Q: The target is a bacterial VRR-NUC domain-containing protein.

Target sequence: MRESKIESYLVREVKKLKGLCLKWVSPGTRGVPDRIVIMPKGKTYYVEMKQPNGRVDPLQQYMHKQLTNRDHQVFTLWTKEQVNEFIKKVGD

Starting minibinder: SREVALGMIAALAGATPRFRRIQGSIFAGDLRSMRGDPEKVRELTAVFEDYIRRNPNTPPEIRELLEAMQ

Predicted starting complex, target first:
Amino acid sequence: MRESKIESYLVREVKKLKGLCLKWVSPGTRGVPDRIVIMPKGKTYYVEMKQPNGRVDPLQQYMHKQLTNRDHQVFTLWTKEQVNEFIKKVGD
Amino acid sequence: SREVALGMIAALAGATPRFRRIQGSIFAGDLRSMRGDPEKVRELTAVFEDYIRRNPNTPPEIRELLEAMQ
Repeated sequence: MRESKIESYLVREVKKLKGLCLKWVSPGTRGVPDRIVIMPKGKTYYVEMKQPNGRVDPLQQYMHKQLTNRDHQVFTLWTKEQVNEFIKKVGD
Repeated sequence: SREVALGMIAALAGATPRFRRIQGSIFAGDLRSMRGDPEKVRELTAVFEDYIRRNPNTPPEIRELLEAMQ
């Protein structure tokens, strides 16, 4: 399995809410978030999934700032508990 | 771990005020689940305290997370 169990959990929970959790692949551009979460009513969120010892590196920090400077919502998640809180926030 | 704590702090410090409270509330949920592990709480507390000591203008969401761990 190429994605973590926590990332797969995110995908399933988003699907339960009628959303799409799509892998973002951007050839030639490093540091983009792992997932684009598309929810009903035109709501879009960007999610960076981190392994338990992972950190947001400088390229990711730069790209996250580029997105937030344009009023996009970017979240960084390390744990299942953080995914649960994210799902609670976006499902409202 | 220290790297995860630094990552959480970096994510909050780099966020705009608009997103900082939402990201912080997500982190707070995770930190509440850790209260049954005193050694992990102590480790994370030390990282947050060191950051706050070195950064006098620390965003309030980072101080709030430290308080929530205690």

A: All structures and effects described here are a model's predictions, plausible but unverified by experiment.

Q: The binder's Val4, in helix 1, rests against the target's Trp78. Does Val4→Gly compromise binding relative to the starting design?

A: Yes, predicted binding suffers, and the mutant has no reliable placement on the target. Glycine has no side chain, so it probably leaves the tryptophan ring uncovered. Val4 stays.

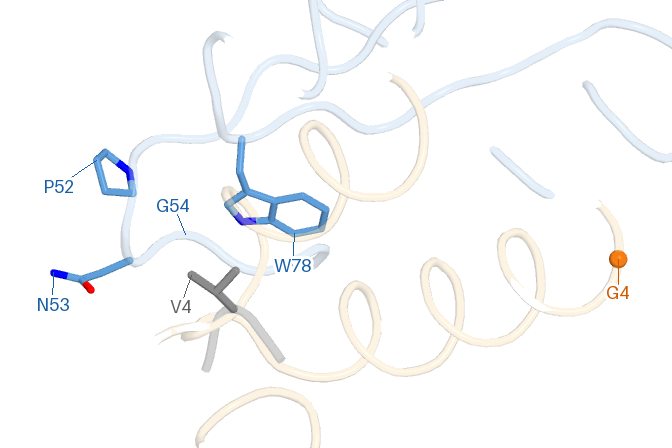
Val4→Gly near the target's Asn53 and Trp78, with the old side chain gray, the new one orange and target residues blue. Here and below, any dashes link polar atoms that lie close in one sampled model; the text goes by what most predictions agree on, which may be fewer bonds.

Q: Ile26, in the binder's helix 2, sits among the target's Phe75, Gln82, Glu85 and Phe86. Is Ile26→Val likely to make the binder stickier?

A: No, likely less sticky, with no clear binding geometry. Valine is one carbon smaller and may underfill this partly aromatic patch.

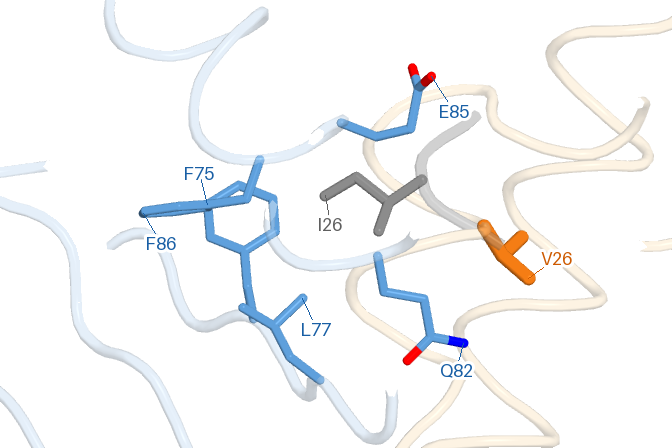
Ile26→Val, overlaid on the earlier pose, beside the target's Phe75, Gln82, Glu85 and Phe86.

Q: Phe19, on the same helix, touches the target's Thr68, Asp71, His72 and Gln73. Does Phe19→Gln reduce affinity?

A: No, it raises predicted affinity greatly, and this mutant becomes the current lead. Gln19 meets the target's Thr68 and Val74 and hydrogen-bonds to the Val74 backbone. The backbone of the binder's Ala10 also gains a hydrogen bond to the target's Gln61. An amide probably suits this spot because it can pair with exposed strand backbone, which a phenyl ring cannot.

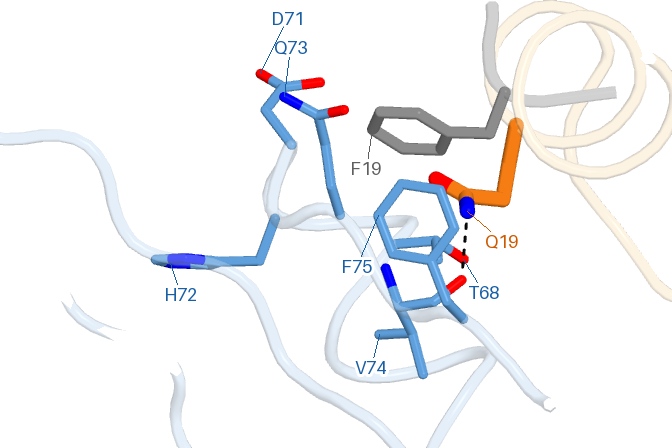
Phe19→Gln beside the target's Thr68, Asp71, His72, Gln73 and Val74.

Q: The binder's Met8 touches the target's Trp78, and its Ile22 touches the target's Gln73, Phe75 and Lys89. What do Met8→Trp and Ile22→Tyr do to the strength of the complex?

A: They are predicted to weaken it sharply, leaving no dependable docking. The bulky rings may crowd the interface, though neither can be blamed alone.

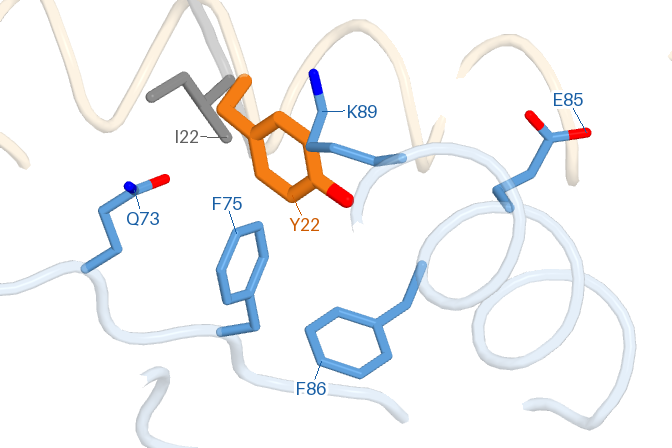
Ile22→Tyr, overlaid on the earlier pose, beside the target's Gln73, Phe75 and Lys89.

Q: With Met8 back against the target's Trp78, and the binder's Arg18 grazing the target's Asp71 and Gln73, do Met8→Leu and Arg18→Tyr compromise binding?

A: Yes, severely in the model, and no trustworthy arrangement emerges. Branched leucine may fit less well than flexible methionine, or the positive charge near Asp71 may be missed.

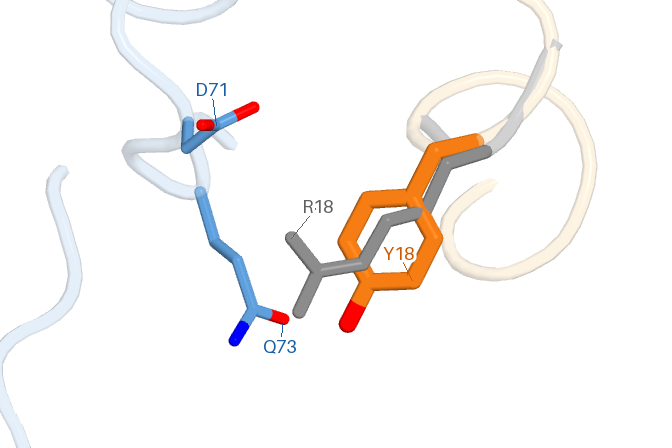
Arg18→Tyr, overlaid on the earlier pose, beside the target's Asp71 and Gln73.

Q: The binder's loop residue Thr16 brushes the target's Thr68 and Asn69. Its Asp30, in helix 2, hydrogen-bonds to the target's Thr79 and Gln82 and touches Glu81. Are Thr16→Asn and Asp30→Leu likely to make it stickier?

A: No, likely far less sticky, and its placement is uncertain. Leucine may be too bulky and greasy for that polar patch, but the loop edit could also contribute.

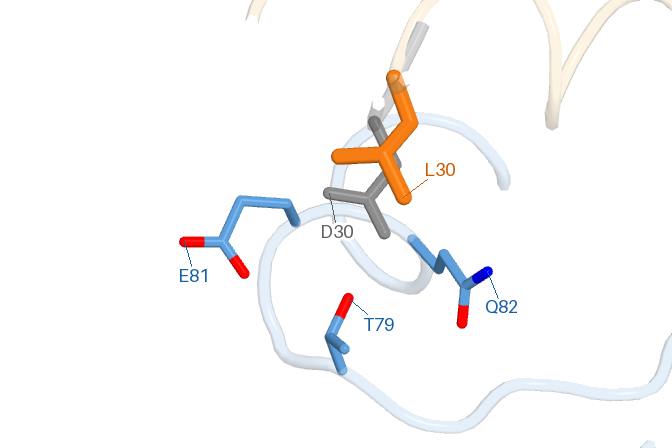
Asp30→Leu beside the target's Thr79, Glu81 and Gln82.

Q: Back at the binder's Val4, against the target's Trp78, does Val4→Leu reduce affinity?

A: No, computed affinity rises, making this the current lead. Leu4 reaches the target's Thr79 as well as Trp78, and the binder's Ala11 now meets that ring too. A longer hydrophobic side chain seems to cover this surface better, consistent with the loss on changing to glycine.

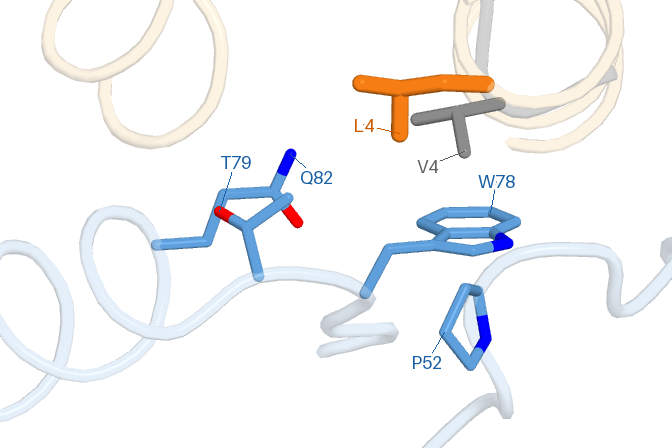
Val4→Leu beside the target's Trp78 and Thr79.

Q: The binder's Gln23 lies against the target's Phe75 and Thr76, hydrogen-bonding to the Thr76 backbone. What does Gln23→Val do to the complex?

A: It greatly weakens the modelled complex, whose geometry becomes unclear. Valine's side chain cannot make that hydrogen bond, which probably anchors helix 2 to the strand.

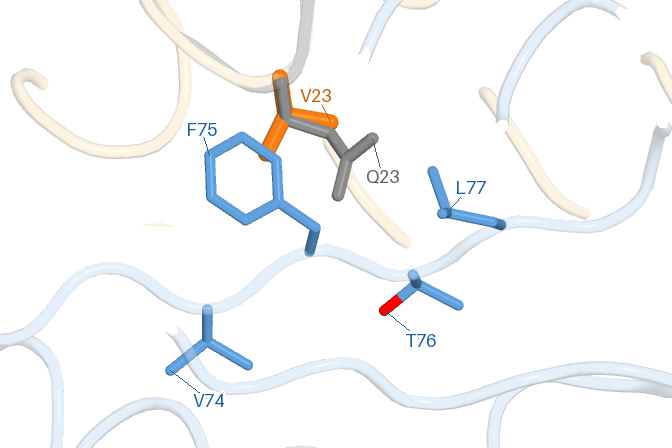
Gln23→Val, overlaid on the earlier pose, beside the target's Phe75 and Thr76.

Q: The binder's Leu4 covers the target's Trp78 and Thr79, while its Asp30 bonds to the target's Thr79 and Gln82. Do Leu4→Arg and Asp30→Glu compromise binding relative to the current lead?

A: Yes, the predicted loss is large. Arg4 keeps Trp78 but loses Thr79, and the binder's Ala10 leaves the target's Val56. Glu30 retains the hydrogen bonds but brings its negative charge close to the target's Glu81. Repulsion and poorer packing may both matter.

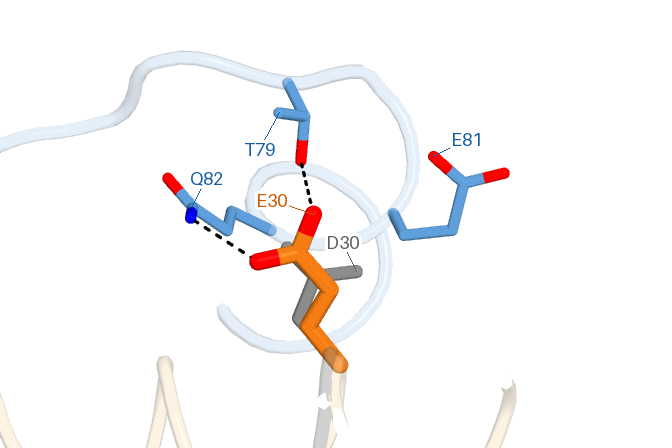
Asp30→Glu beside the target's Thr79, Glu81 and Gln82.

Q: In the current lead, Ile22 contacts the target's Gln73 and Phe75. Is Ile22→Pro likely to make the binder stickier?

A: No, likely much less sticky, with no convincing docked structure. Proline offers less packing surface and can strain a helix, costs this particular sequence apparently cannot absorb.

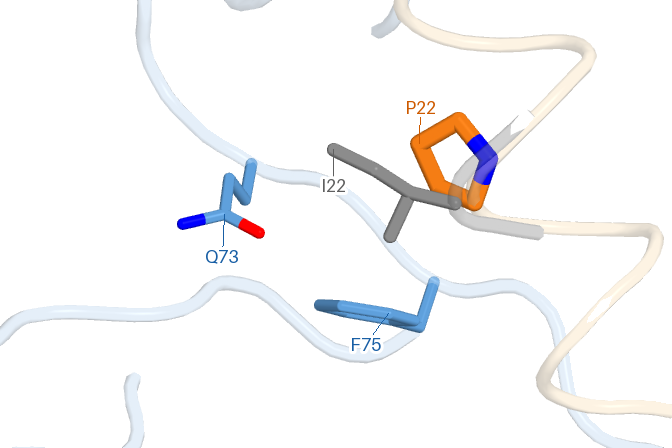
Ile22→Pro, overlaid on the earlier pose, beside the target's Gln73 and Phe75.

Q: The binder's Ala10 touches the target's Val56 and bonds through its backbone to Gln61. The binder's Ile26 fills the patch around the target's Phe75 and Phe86. Do Ala10→Ile and Ile26→Met reduce affinity?

A: Yes, expected affinity falls steeply, and the mutant cannot be placed reliably. Either site may need a closely matched shape, but the pair does not reveal which.

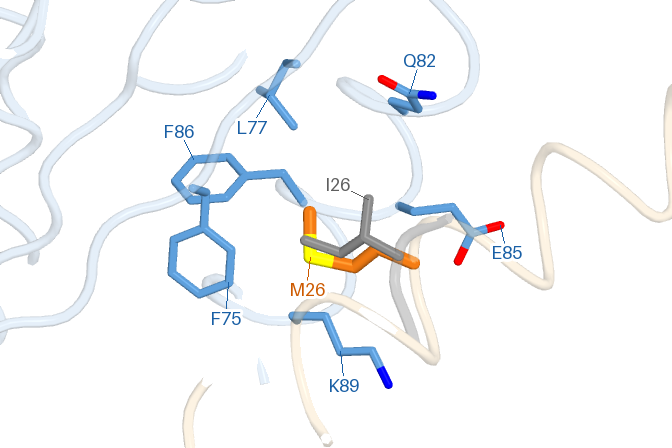
Ile26→Met beside the target's Phe75, Gln82, Glu85, Phe86 and Lys89.

Q: Glu3, early in the binder's helix 1, only skims the target's Asn53. What does Glu3→Pro do to the strength of the complex?

A: It is predicted to weaken it. Pro3 settles against Asn53, but the binder's Ala10 and Gln23 lose their packing against the target's Val56 and Thr76, respectively. The local gain may come with a shift in how the binder sits.

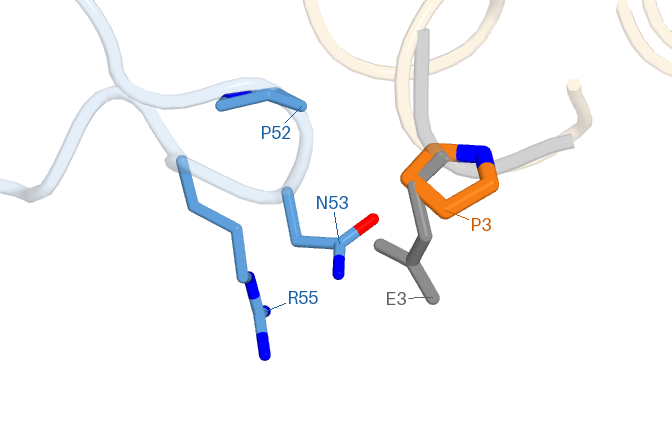
Glu3→Pro beside the target's Pro52, Asn53 and Arg55.

Q: The binder's Ala11 touches the target's Trp78, and its Asp30 still bonds to the target's Thr79 and Gln82. Do Ala11→Val and Asp30→Ala compromise binding?

A: No, they are a predicted improvement, and both enter the current lead. Val11 spans the target's Thr76 and Trp78, while Ala30 gives up the hydrogen bonds but still touches Glu81 and Gln82. The binder's Thr16 gains the target's Lys65, and its Gln23 loses packing against Thr76. Extra hydrophobic cover, less negative charge near Glu81, or both could explain the gain.

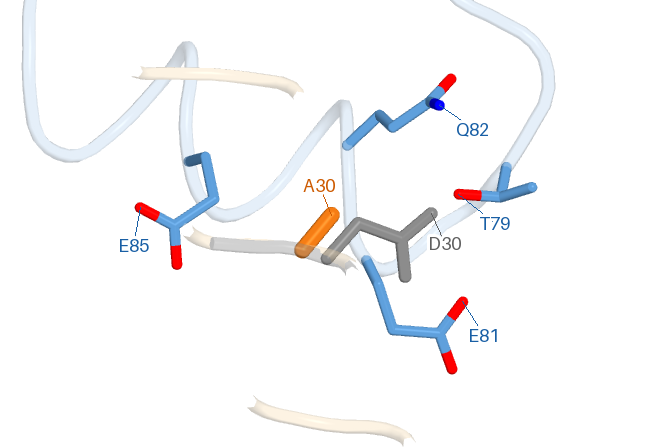
Asp30→Ala beside the target's Thr79, Glu81 and Gln82.

Q: The binder's Glu3 grazes the target's Asn53, and its Gln23 holds the target's Phe75 and Thr76 backbone. Are Glu3→Ser and Gln23→Phe likely to make it stickier?

A: No, likely far less sticky, without a well-defined complex. As with valine at position 23, the backbone loses its hydrogen-bond partner, a plausible cause, although serine's effect is not separated out.

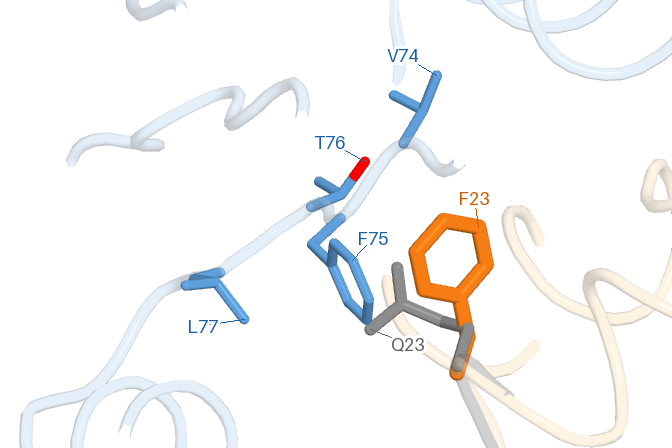
Gln23→Phe, overlaid on the earlier pose, beside the target's Phe75 and Thr76.

Q: The binder's Ala30 rests on the target's Glu81 and Gln82. Does Ala30→His reduce affinity?

A: Yes, it lowers predicted affinity. His30 adds contact with the target's Thr79 and a hydrogen bond to Gln82, so the contacts do not explain the loss.

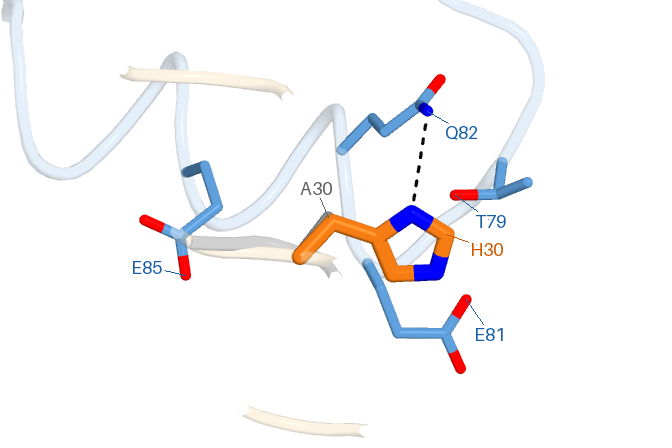
Ala30→His beside the target's Thr79, Glu81 and Gln82.

Q: The binder's Ile22 touches the target's Gln73, Phe75 and Lys89, while its Ser25 has no lasting target contact. What do Ile22→Pro and Ser25→Glu do to the complex?

A: They strengthen it in the model, and this mutant becomes the current lead. Pro22 keeps Phe75 and Lys89, and Glu25 forms a salt bridge with that lysine. The bridge may offset proline's earlier cost, though binder positions 11 and 30 have also changed since then.

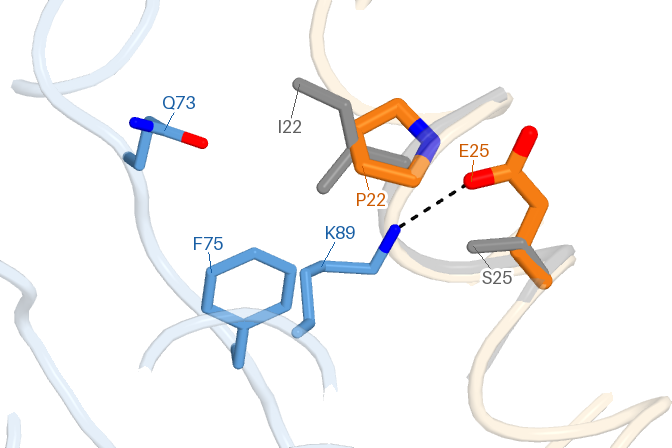
Ile22→Pro and Ser25→Glu beside the target's Gln73, Phe75 and Lys89.

Q: The binder's Gly7 lies at the fringe of the target's Val56 and Trp78, and its Phe27 presses on the target's Trp78 and Gln82. Do Gly7→Ala and Phe27→Leu compromise binding?

A: Yes, computed binding declines. Both new residues touch Trp78, and Leu27 keeps Gln82. Helix 1 gains other contacts with the target's Asn53 and Trp78, but the binder's Leu4 loses the target's Thr79, and its Ala10 loses Val56 and Gln61. This suggests the helix shifts unfavorably.

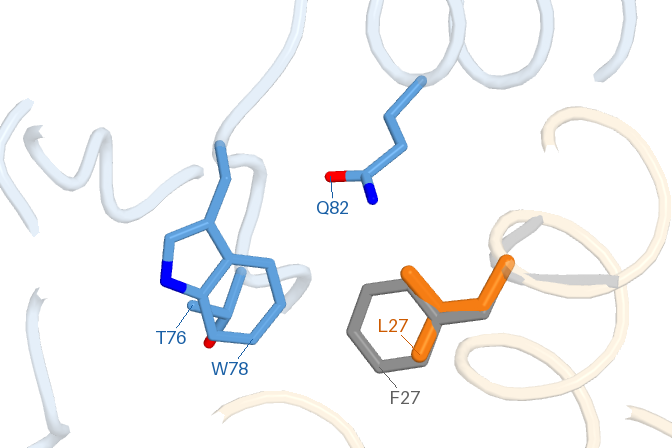
Phe27→Leu beside the target's Thr76, Trp78 and Gln82.

Q: The binder's Phe27 is back on the target's Trp78 and Gln82, and its Pro60, in helix 4, has no consistent target contact. Are Phe27→Tyr and Pro60→Asp likely to make it stickier?

A: No, likely about unchanged, so neither is kept. Tyr27 retains Gln82 and trades Trp78 packing for a hydrogen bond to the target's Thr76 backbone, perhaps an even exchange. Asp60 finds no lasting partner on the target.

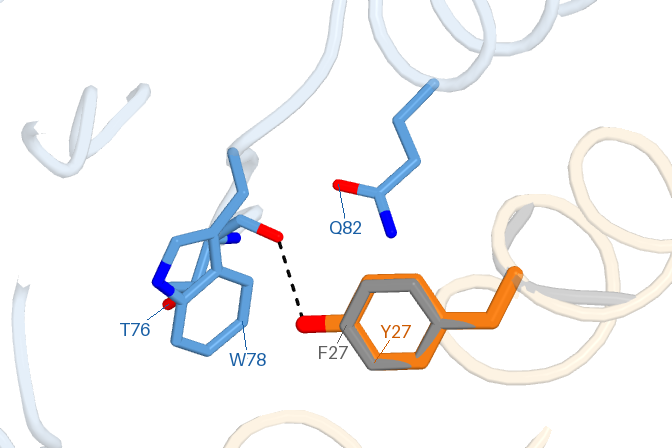
Phe27→Tyr beside the target's Thr76, Trp78 and Gln82.

Q: Which design is best overall?

A: The one carrying Val4→Leu, Ala11→Val, Phe19→Gln, Ile22→Pro, Ser25→Glu and Asp30→Ala. It is predicted to bind far better than the start, with a confidently modelled interface.

Its sequence: SRELALGMIAVLAGATPRQRRPQGEIFAGALRSMRGDPEKVRELTAVFEDYIRRNPNTPPEIRELLEAMQ

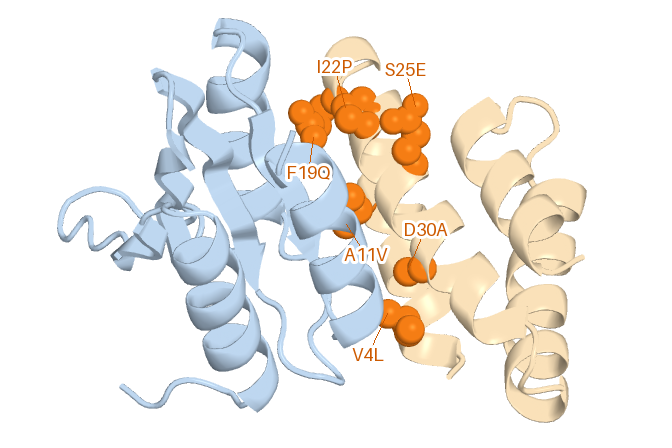
The final complex, with the target pale blue, the binder pale orange and side chains that differ from the start as orange spheres.

Q: What does this target want from a binder?

A: The predictions favor glutamines at binder positions 19 and 23, hydrogen-bonding to the target's strand backbone at Val74 and Thr76. Around them they favor hydrophobic packing: the binder's Leu4, Val11 and Phe27 on the target's Trp78, and its Ile26 against the target's Phe75 and Phe86. Tyrosine appears tolerated at 27.

At the edges, the favored binder has small alanines at 10 and 30, while its Arg18 and Glu25 pair with the target's Asp71 and Lys89. Pro22 is supported only alongside Glu25, Val11 and Ala30.

The predictions argue against shrinking binder positions 4 or 26, removing the amide at 23, or placing proline at 3 or histidine at 30. Less certainly, since those edits come in pairs, they disfavor large rings at 8 and 22 and a long acidic side chain near the target's Glu81.